Designing a nanobody against a Streptomyces cupin domain

An exposed stretch of beta strands poses a mixed chemical problem. Nonpolar side chains offer surface to bury, but they lie among charged groups and backbone atoms that need hydrogen-bond partners once water is displaced. The site here, on a cupin type-2 domain-containing protein from an unclassified Streptomyces, is mostly strand with a few loop residues. All structures and binding effects below are computed, and none has been tested by experiment.

Target: MRFANGDTYRFAAYWDCLPGGPCRGNHYHLDKTEVMFVISGELRAAYYDLDTGQRFDTVLVAGDLVTVHPRLVHSYMALSPTQVVEVASHAYSPSDTHPYVLL

Starting nanobody: QVQLQESGGGLVQAGESLRLSCAASGGTFSNYVMGWFRQAPGKEREFVASISSSGYPLYAMDFVKGRFTISRDNSKNTLYLQMNSLKPEDTAVYYCAAHGGTVVFNRPSKYDYWGQGTQVTVSS

Folding the sequences together gives this model.
Amino acid sequence: MRFANGDTYRFAAYWDCLPGGPCRGNHYHLDKTEVMFVISGELRAAYYDLDTGQRFDTVLVAGDLVTVHPRLVHSYMALSPTQVVEVASHAYSPSDTHPYVLL
Amino acid sequence: QVQLQESGGGLVQAGESLRLSCAASGGTFSNYVMGWFRQAPGKEREFVASISSSGYPLYAMDFVKGRFTISRDNSKNTLYLQMNSLKPEDTAVYYCAAHGGTVVFNRPSKYDYWGQGTQVTVSS
């Protein structure tokens, strides 16, 4: 699977989340790049860039497209029922999923 | 506080290439996420590409065919857009934009600083 930037994304995933459920993420990867598209809903997002030390919080809504690069800590909490599709350079890997709590 | 100035636009034939540049001044360029947007007459400003301070890009989905490449040179405080295989529908004013967050976005409302734009016209 190849995208317009010339990168190869080998995996795709769909997920959803509901308000009151557990946060998704609270981790980072050393090798994995993800591109995330919000299909519907409202998603509180927190990011922490391990290379720059910068924290960034936002709300993602339908139509938002976001790159989650290596060494970017990411955490999500649904503010309304939310559906997401993402593509990734690597499959899920427990050895490349490093806990880091932001939310 | 950062000022952005685009250059490199012009009139070209379909199938040709252009490289746009965006010079940044008045701030620390390496701290910004940078983006390119475009606006055709009578249309809303649309996302083309953006790039993190560390060089991780995001492209609009309609560029899945790999015609455009965003890049940056932090030592020259310059953002680039390489546009290959240009088509008449690429005709627009192209805008450089910046925001101080860590994450690349496709939405113009996330960007705080904008250039004046450079015209690209692609004739058939």

Numbering is sequential along each chain. At the start, the binder's CDR3 lies across target Y47, F56, V66 and their polar neighbors, while CDR2 reaches target L65, T67, H69 and P70. Every mutation is in the binder, and each mutant is built on and compared with the running best, initially the starting design.

1. K110Q is predicted to impair binding. In CDR3, K110 hydrogen-bonds to target T58, and with glutamine the complex cannot be modeled reliably. Glutamine can also donate a hydrogen bond, so lysine's reach or charge may be what matters.

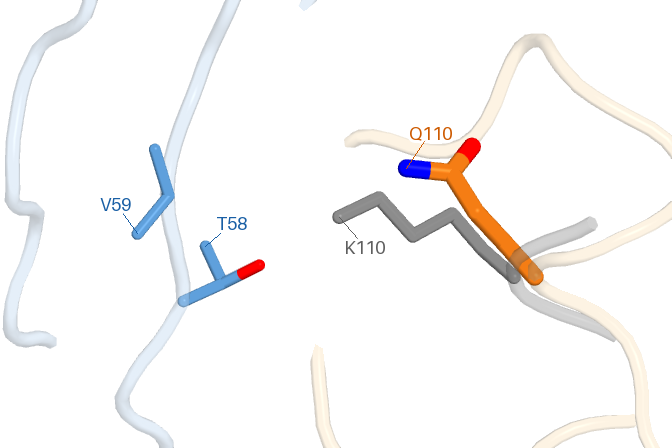
K110Q near target T58 and V59, overlaid on the earlier pose, with the old side chain gray, the new one orange and target residues blue. Each close-up shows one of several predicted models, with close polar atoms joined by dashes; the text counts only contacts that most of the models share.

2. L58Y/G101D gives a poorer predicted binder. L58 in CDR2 rests against target L65, and G101 in CDR3 grazes target Q54 and F56. The mutant has no dependable placement. Both mutations add bulk and one adds charge, but their effects cannot be separated.

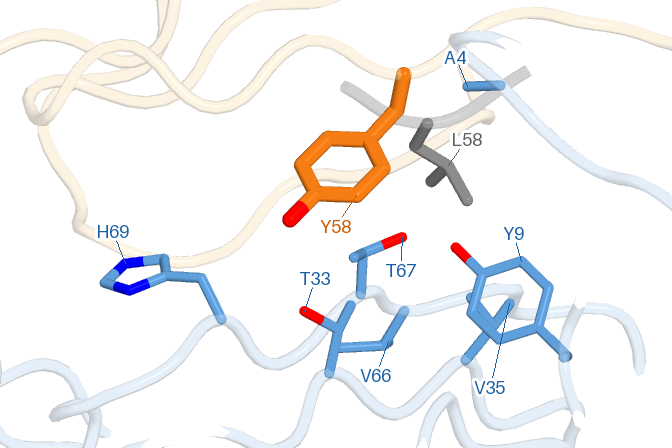
L58Y with target residues including V35, V66 and T67.

3. F105G/K110Q is also a poorer predicted binder, with an uncertain pose. Glycine removes the CDR3 ring that covers target F56, T58, L60 and V66. That plausibly costs nonpolar contact, although K110Q is already unfavorable alone.

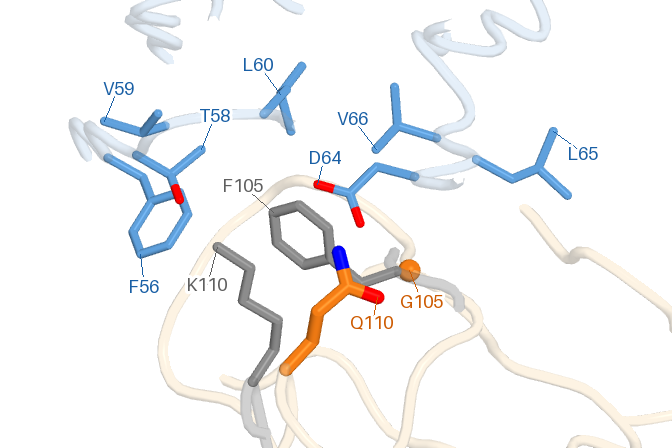
F105G/K110Q with target F56, T58, L60 and V66.

4. G100T leaves predicted binding about the same. This CDR3 residue hydrogen-bonds to target Q54 through its backbone, which threonine does just as glycine does. Binder Y59 loses contact with target A4 at little apparent cost. The running best is unchanged.

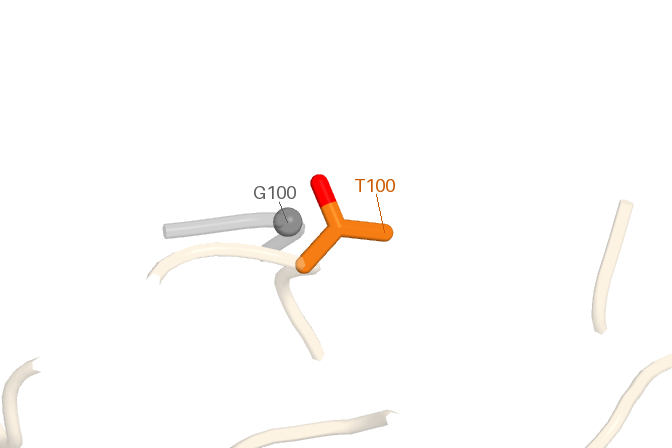
G100T, with no target residue near enough to be drawn.

5. P57H/L58I makes no appreciable difference to predicted binding, although the nanobody shifts. In CDR2, position 57 trades its backbone bond to target T67 for contact with target H69 and P70, which binder Y56 gives up. I58 has no lasting contact. New polar links, including a salt bridge from binder D62 to target R2, may offset the losses. Neither mutation is kept.

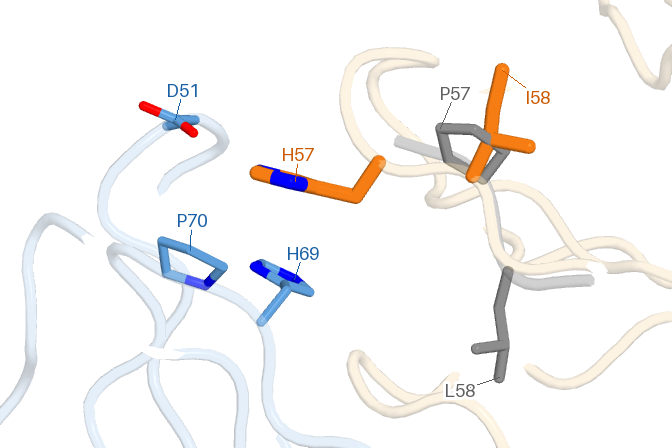
P57H/L58I near target D51, H69 and P70, with the old binder overlaid on the new pose.

6. With Y59A/V103M, binding is predicted to be impaired. Y59 in CDR2 lies against target A4 and N5, while V103 in CDR3 nestles among target Y47, F56 and V66. No reliable pose emerges. Losing the ring or crowding valine's niche could each be responsible.

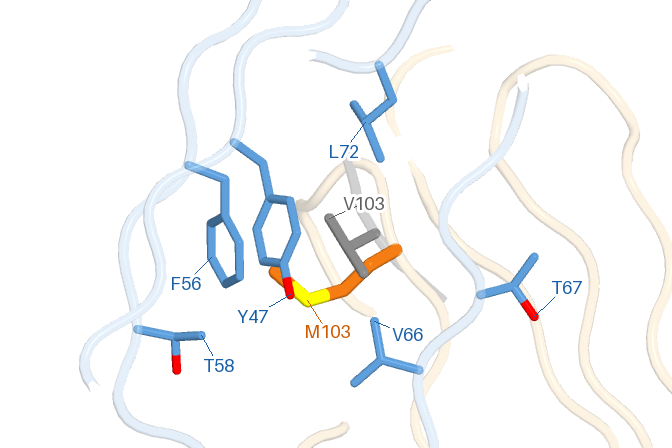
V103M among target Y47, F56, V66 and L72.

7. H99K/F105M is a much better predicted binder and becomes the running best. Both positions are in CDR3. H99 has no persistent contact, and K99 only brushes target F56. M105 lies against target D64, whereas phenylalanine covered F56, T58, L60 and V66. Binder R107 gains a hydrogen bond to the backbone of target V59. Flexible methionine may let the loop settle differently, but the contacts do not readily explain so large a gain, and neither mutation is tested alone.

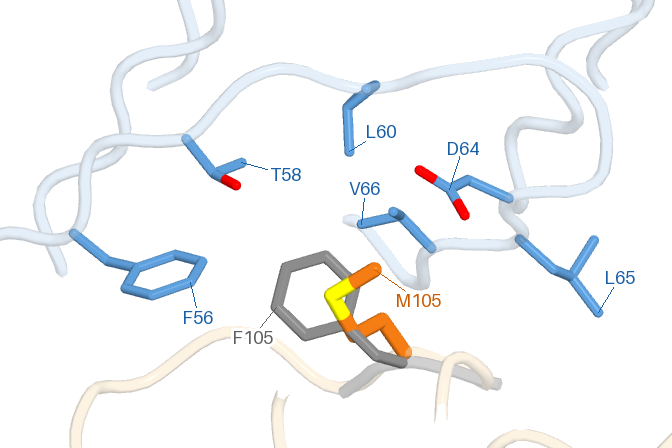
F105M with target F56, L60, D64 and V66.

8. P57T/T102S is predicted to improve binding, and both mutations are carried forward. T57 retains the backbone bond to target T67 and adds one to target N5. In CDR3, T102 simply rests against target D49 and Q54, whereas S102 hydrogen-bonds to D49, T52 and Q54. A smaller hydroxyl side chain may orient more easily in this polar corner, though the credit belongs to the pair. Binder M105 also moves from target D64 onto F56, a more natural nonpolar partner.

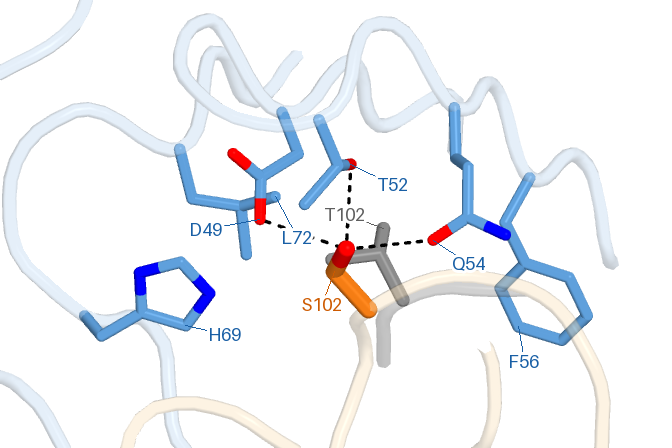
T102S with target D49, T52 and Q54.

9. Y56R/K99G yields a much poorer predicted binder whose position is unresolved. Y56 in CDR2 lies against target H69 and P70, and K99 now rests on target F56. The mutant swaps a ring for a flexible cation and strips away the lysine side chain, so either contact could be the costly loss.

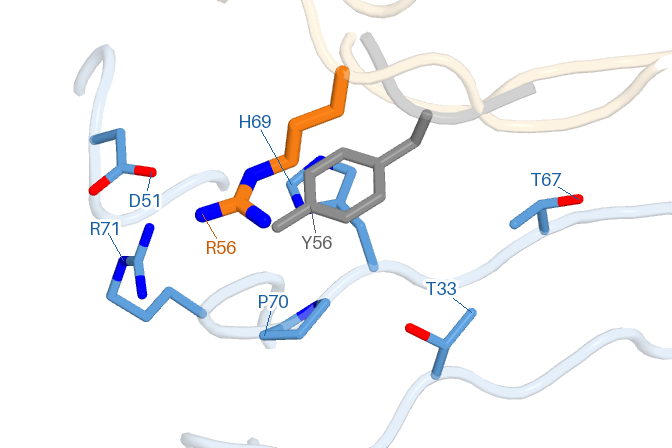
Y56R near target H69, P70 and R71.

10. Y56N is predicted to impair binding. Asparagine still touches target H69 but no longer reaches P70, suggesting that tyrosine's broad face suits these two rings. Further away, framework residue M61 leaves target F3, and binder S102 loses its bonds to target T52 and Q54.

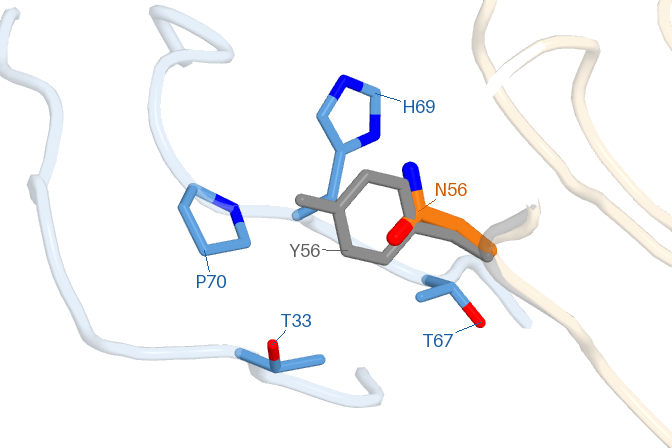
Y56N beside target H69 and P70.

11. For T57K/G101K, the result is a much poorer predicted binder. K57 gives up the backbone bonds to target N5 and T67. K101 forms a salt bridge with target D49, but the nanobody shifts, S102 loses its own bond to D49, and Y56 slides from target H69 and P70 to T33, V35 and T67. A new salt bridge need not repay the contacts lost around it.

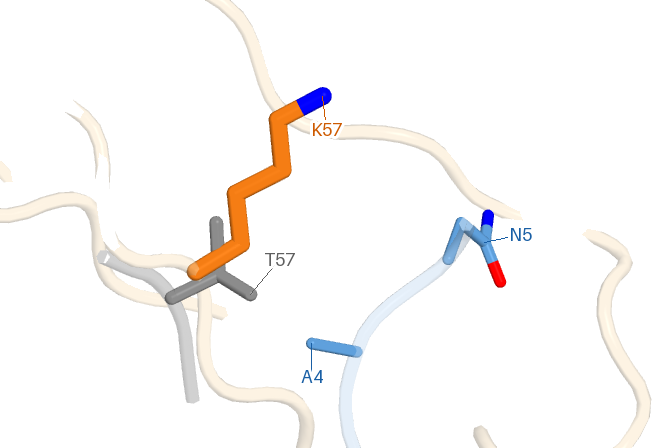
T57K near target A4 and N5, with the old binder overlaid on the new pose.

12. G101N is predicted to impair binding greatly. Where glycine only skims target Q54, asparagine hydrogen-bonds to it. Yet the pose moves, T57 loses its backbone bond to target T67, and S102 leaves target D49. New contacts from binder V103 and V104 evidently do not compensate. Glycine's small size or backbone freedom may be needed to seat the loop.

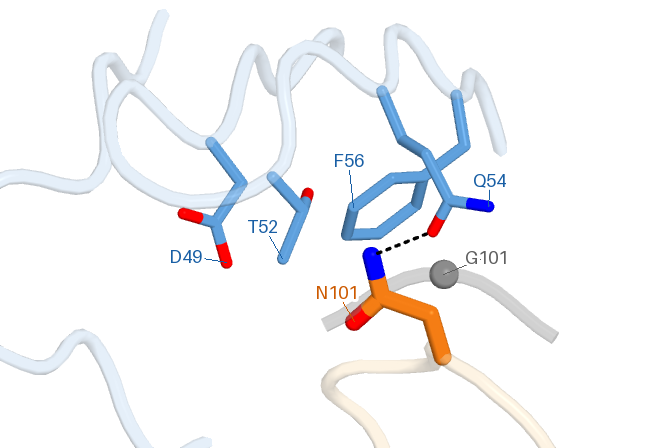
G101N with target D49, Q54 and F56.

13. Y59K/N106R is a much poorer predicted binder. K59 hardly reaches target N5 and D7, whereas tyrosine lay against A4 and N5. In CDR3, N106 hydrogen-bonds to the backbone of target G63 and L65 and also pairs its own backbone with L65. Arginine keeps the G63 bond but loses those to L65. This suggests that asparagine's short amide fits the strand better, though Y59K may contribute.

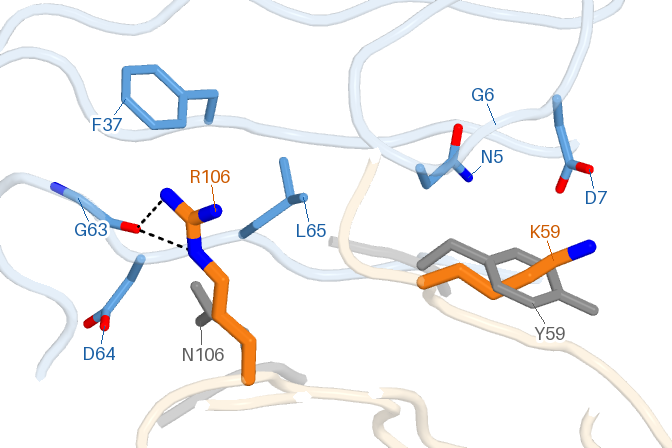
Y59K/N106R with target N5, D7, G63 and L65.

14. G100R is predicted to improve binding and joins the running best. Neither glycine nor arginine holds a steady target contact in this background. Binder M61 even leaves target F3, and S102 loses its bond to target T52 and some contact with D49. The contacts do not explain the gain.

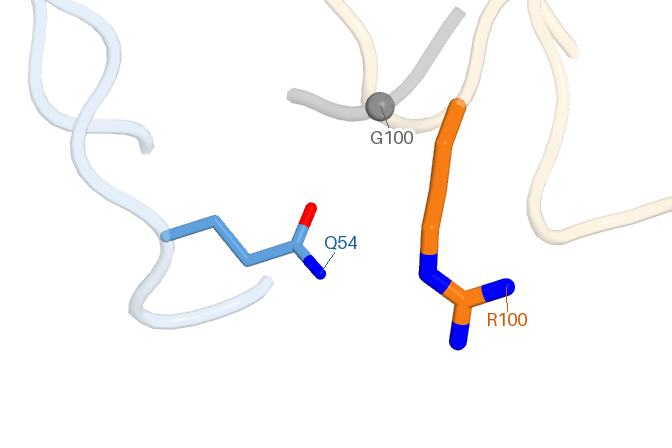
G100R near target Q54.

15. M105N makes a much poorer predicted binder, with no trustworthy pose. Methionine now covers target F56 and V66. A short polar amide is probably a poor substitute on this greasy surface, which both phenylalanine and methionine can cover.

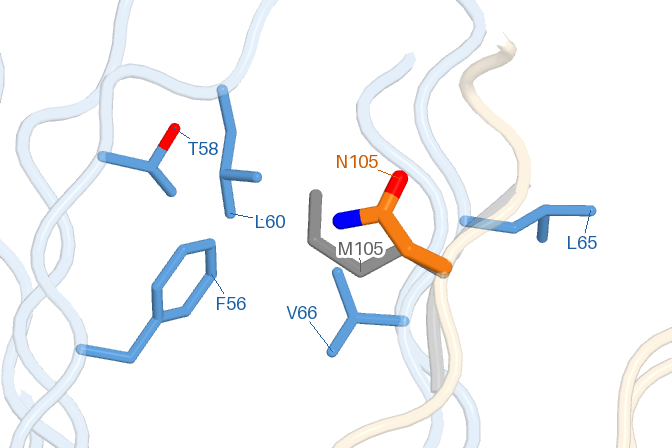
M105N near target F56, L60 and V66, overlaid on the earlier pose.

16. V103Y/N106W is predicted to impair binding severely, and the binder's placement becomes uncertain. V103 fits against target Y47, F56 and L72, while N106 bonds to the target backbone at G63 and L65. Large rings could crowd either spot, and tryptophan cannot reproduce the amide's bonding pattern.

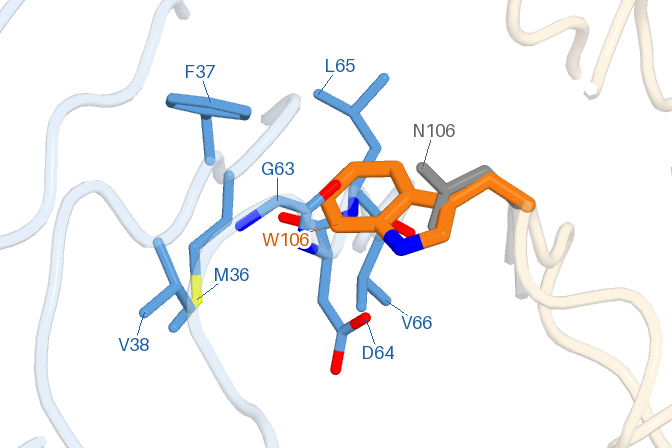
N106W near target G63, D64 and L65, overlaid on the earlier pose.

17. G101E/N106V is likewise a much poorer predicted binder without a settled pose. Glutamate puts a charged side chain where glycine just brushes target Q54, and valine's side chain cannot hydrogen-bond to target G63 or L65. Either could be damaging.

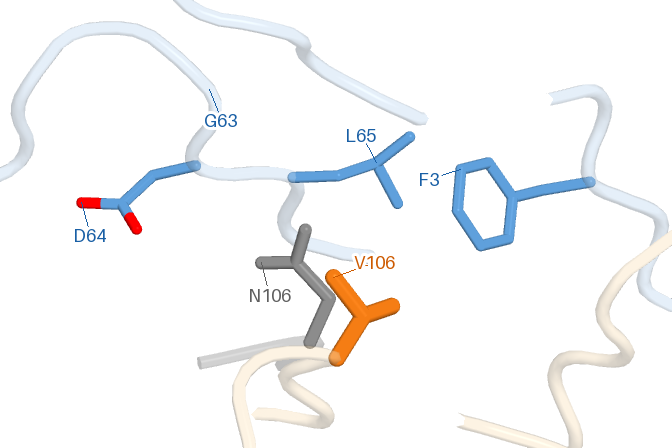
N106V with target G63, D64 and L65.

18. N106Y alone is predicted to impair binding greatly, again leaving no reliable complex. Tyrosine can hydrogen-bond, but its hydroxyl sits at the far end of a bulky ring. The target backbone at G63 and L65 appears to need the compact geometry of asparagine.

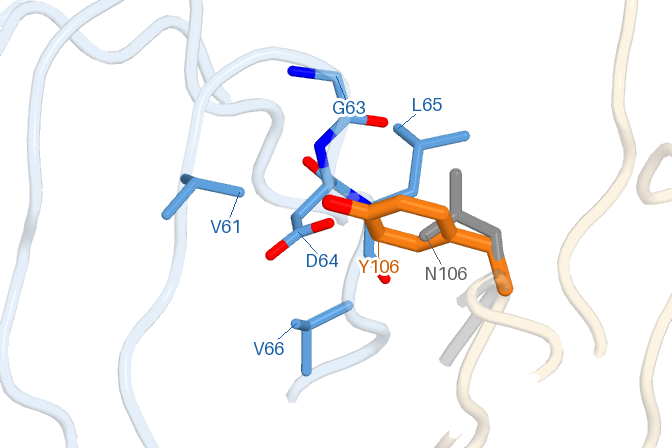
N106Y near target G63, D64 and L65, overlaid on the earlier pose.

19. S102D/R107H is a poorer predicted binder, and its pose shifts. Serine hydrogen-bonds to target D49, whereas aspartate brings a like charge close to it, despite bonding to target T52 and H69. In CDR3, H107 still touches target D64 but loses arginine's salt bridge to it and the bond to the backbone of target V59. Both mutations look electrostatically unfavorable, and their shares are unknown.

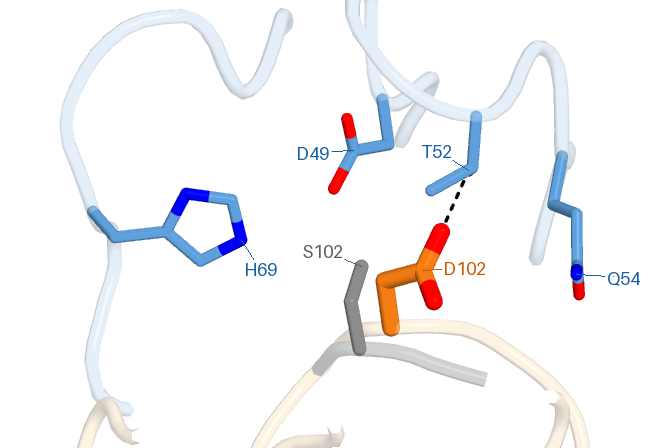
S102D with target D49, T52, Q54 and H69.

The best design overall is mutant 14, which carries P57T/H99K/G100R/T102S/F105M. It is a much better predicted binder than the starting nanobody, and its interface is modeled with confidence.

Final nanobody: QVQLQESGGGLVQAGESLRLSCAASGGTFSNYVMGWFRQAPGKEREFVASISSSGYTLYAMDFVKGRFTISRDNSKNTLYLQMNSLKPEDTAVYYCAAKRGSVVMNRPSKYDYWGQGTQVTVSS

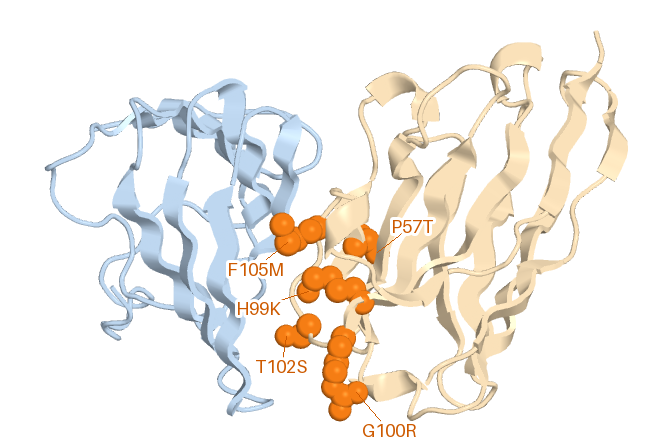
The final complex, with the target pale blue, the binder pale orange and side chains that differ from the start as orange spheres.

The predictions favor a CDR3 that combines nonpolar cover with closely placed hydrogen bonds. Binder V103 and M105 supply moderately sized hydrophobic side chains over target Y47, F56, V66 and L72. The short amide of N106 meets the backbone of target G63 and L65, and V104 pairs its backbone with target T67. Around these, the small hydroxyl of S102 serves target D49, positively charged R107 pairs with target D64, and K110 reaches target T58. CDR2 adds the Y56 ring against target H69 and P70, a backbone bond from T57 to target T67, and L58 against target L65. Arginine is favored at binder position 100, for reasons the contacts leave open.

The predictions argue against replacing binder N106 or G101, putting a small polar residue at 56 or 105, and exchanging K110 for glutamine. Larger side chains at 103 and an acid facing target D49 also look unfavorable, though these appear only in double mutants. Above all, a new hydrogen bond or salt bridge deserves caution when it comes with the loss of contacts that already seat the loops.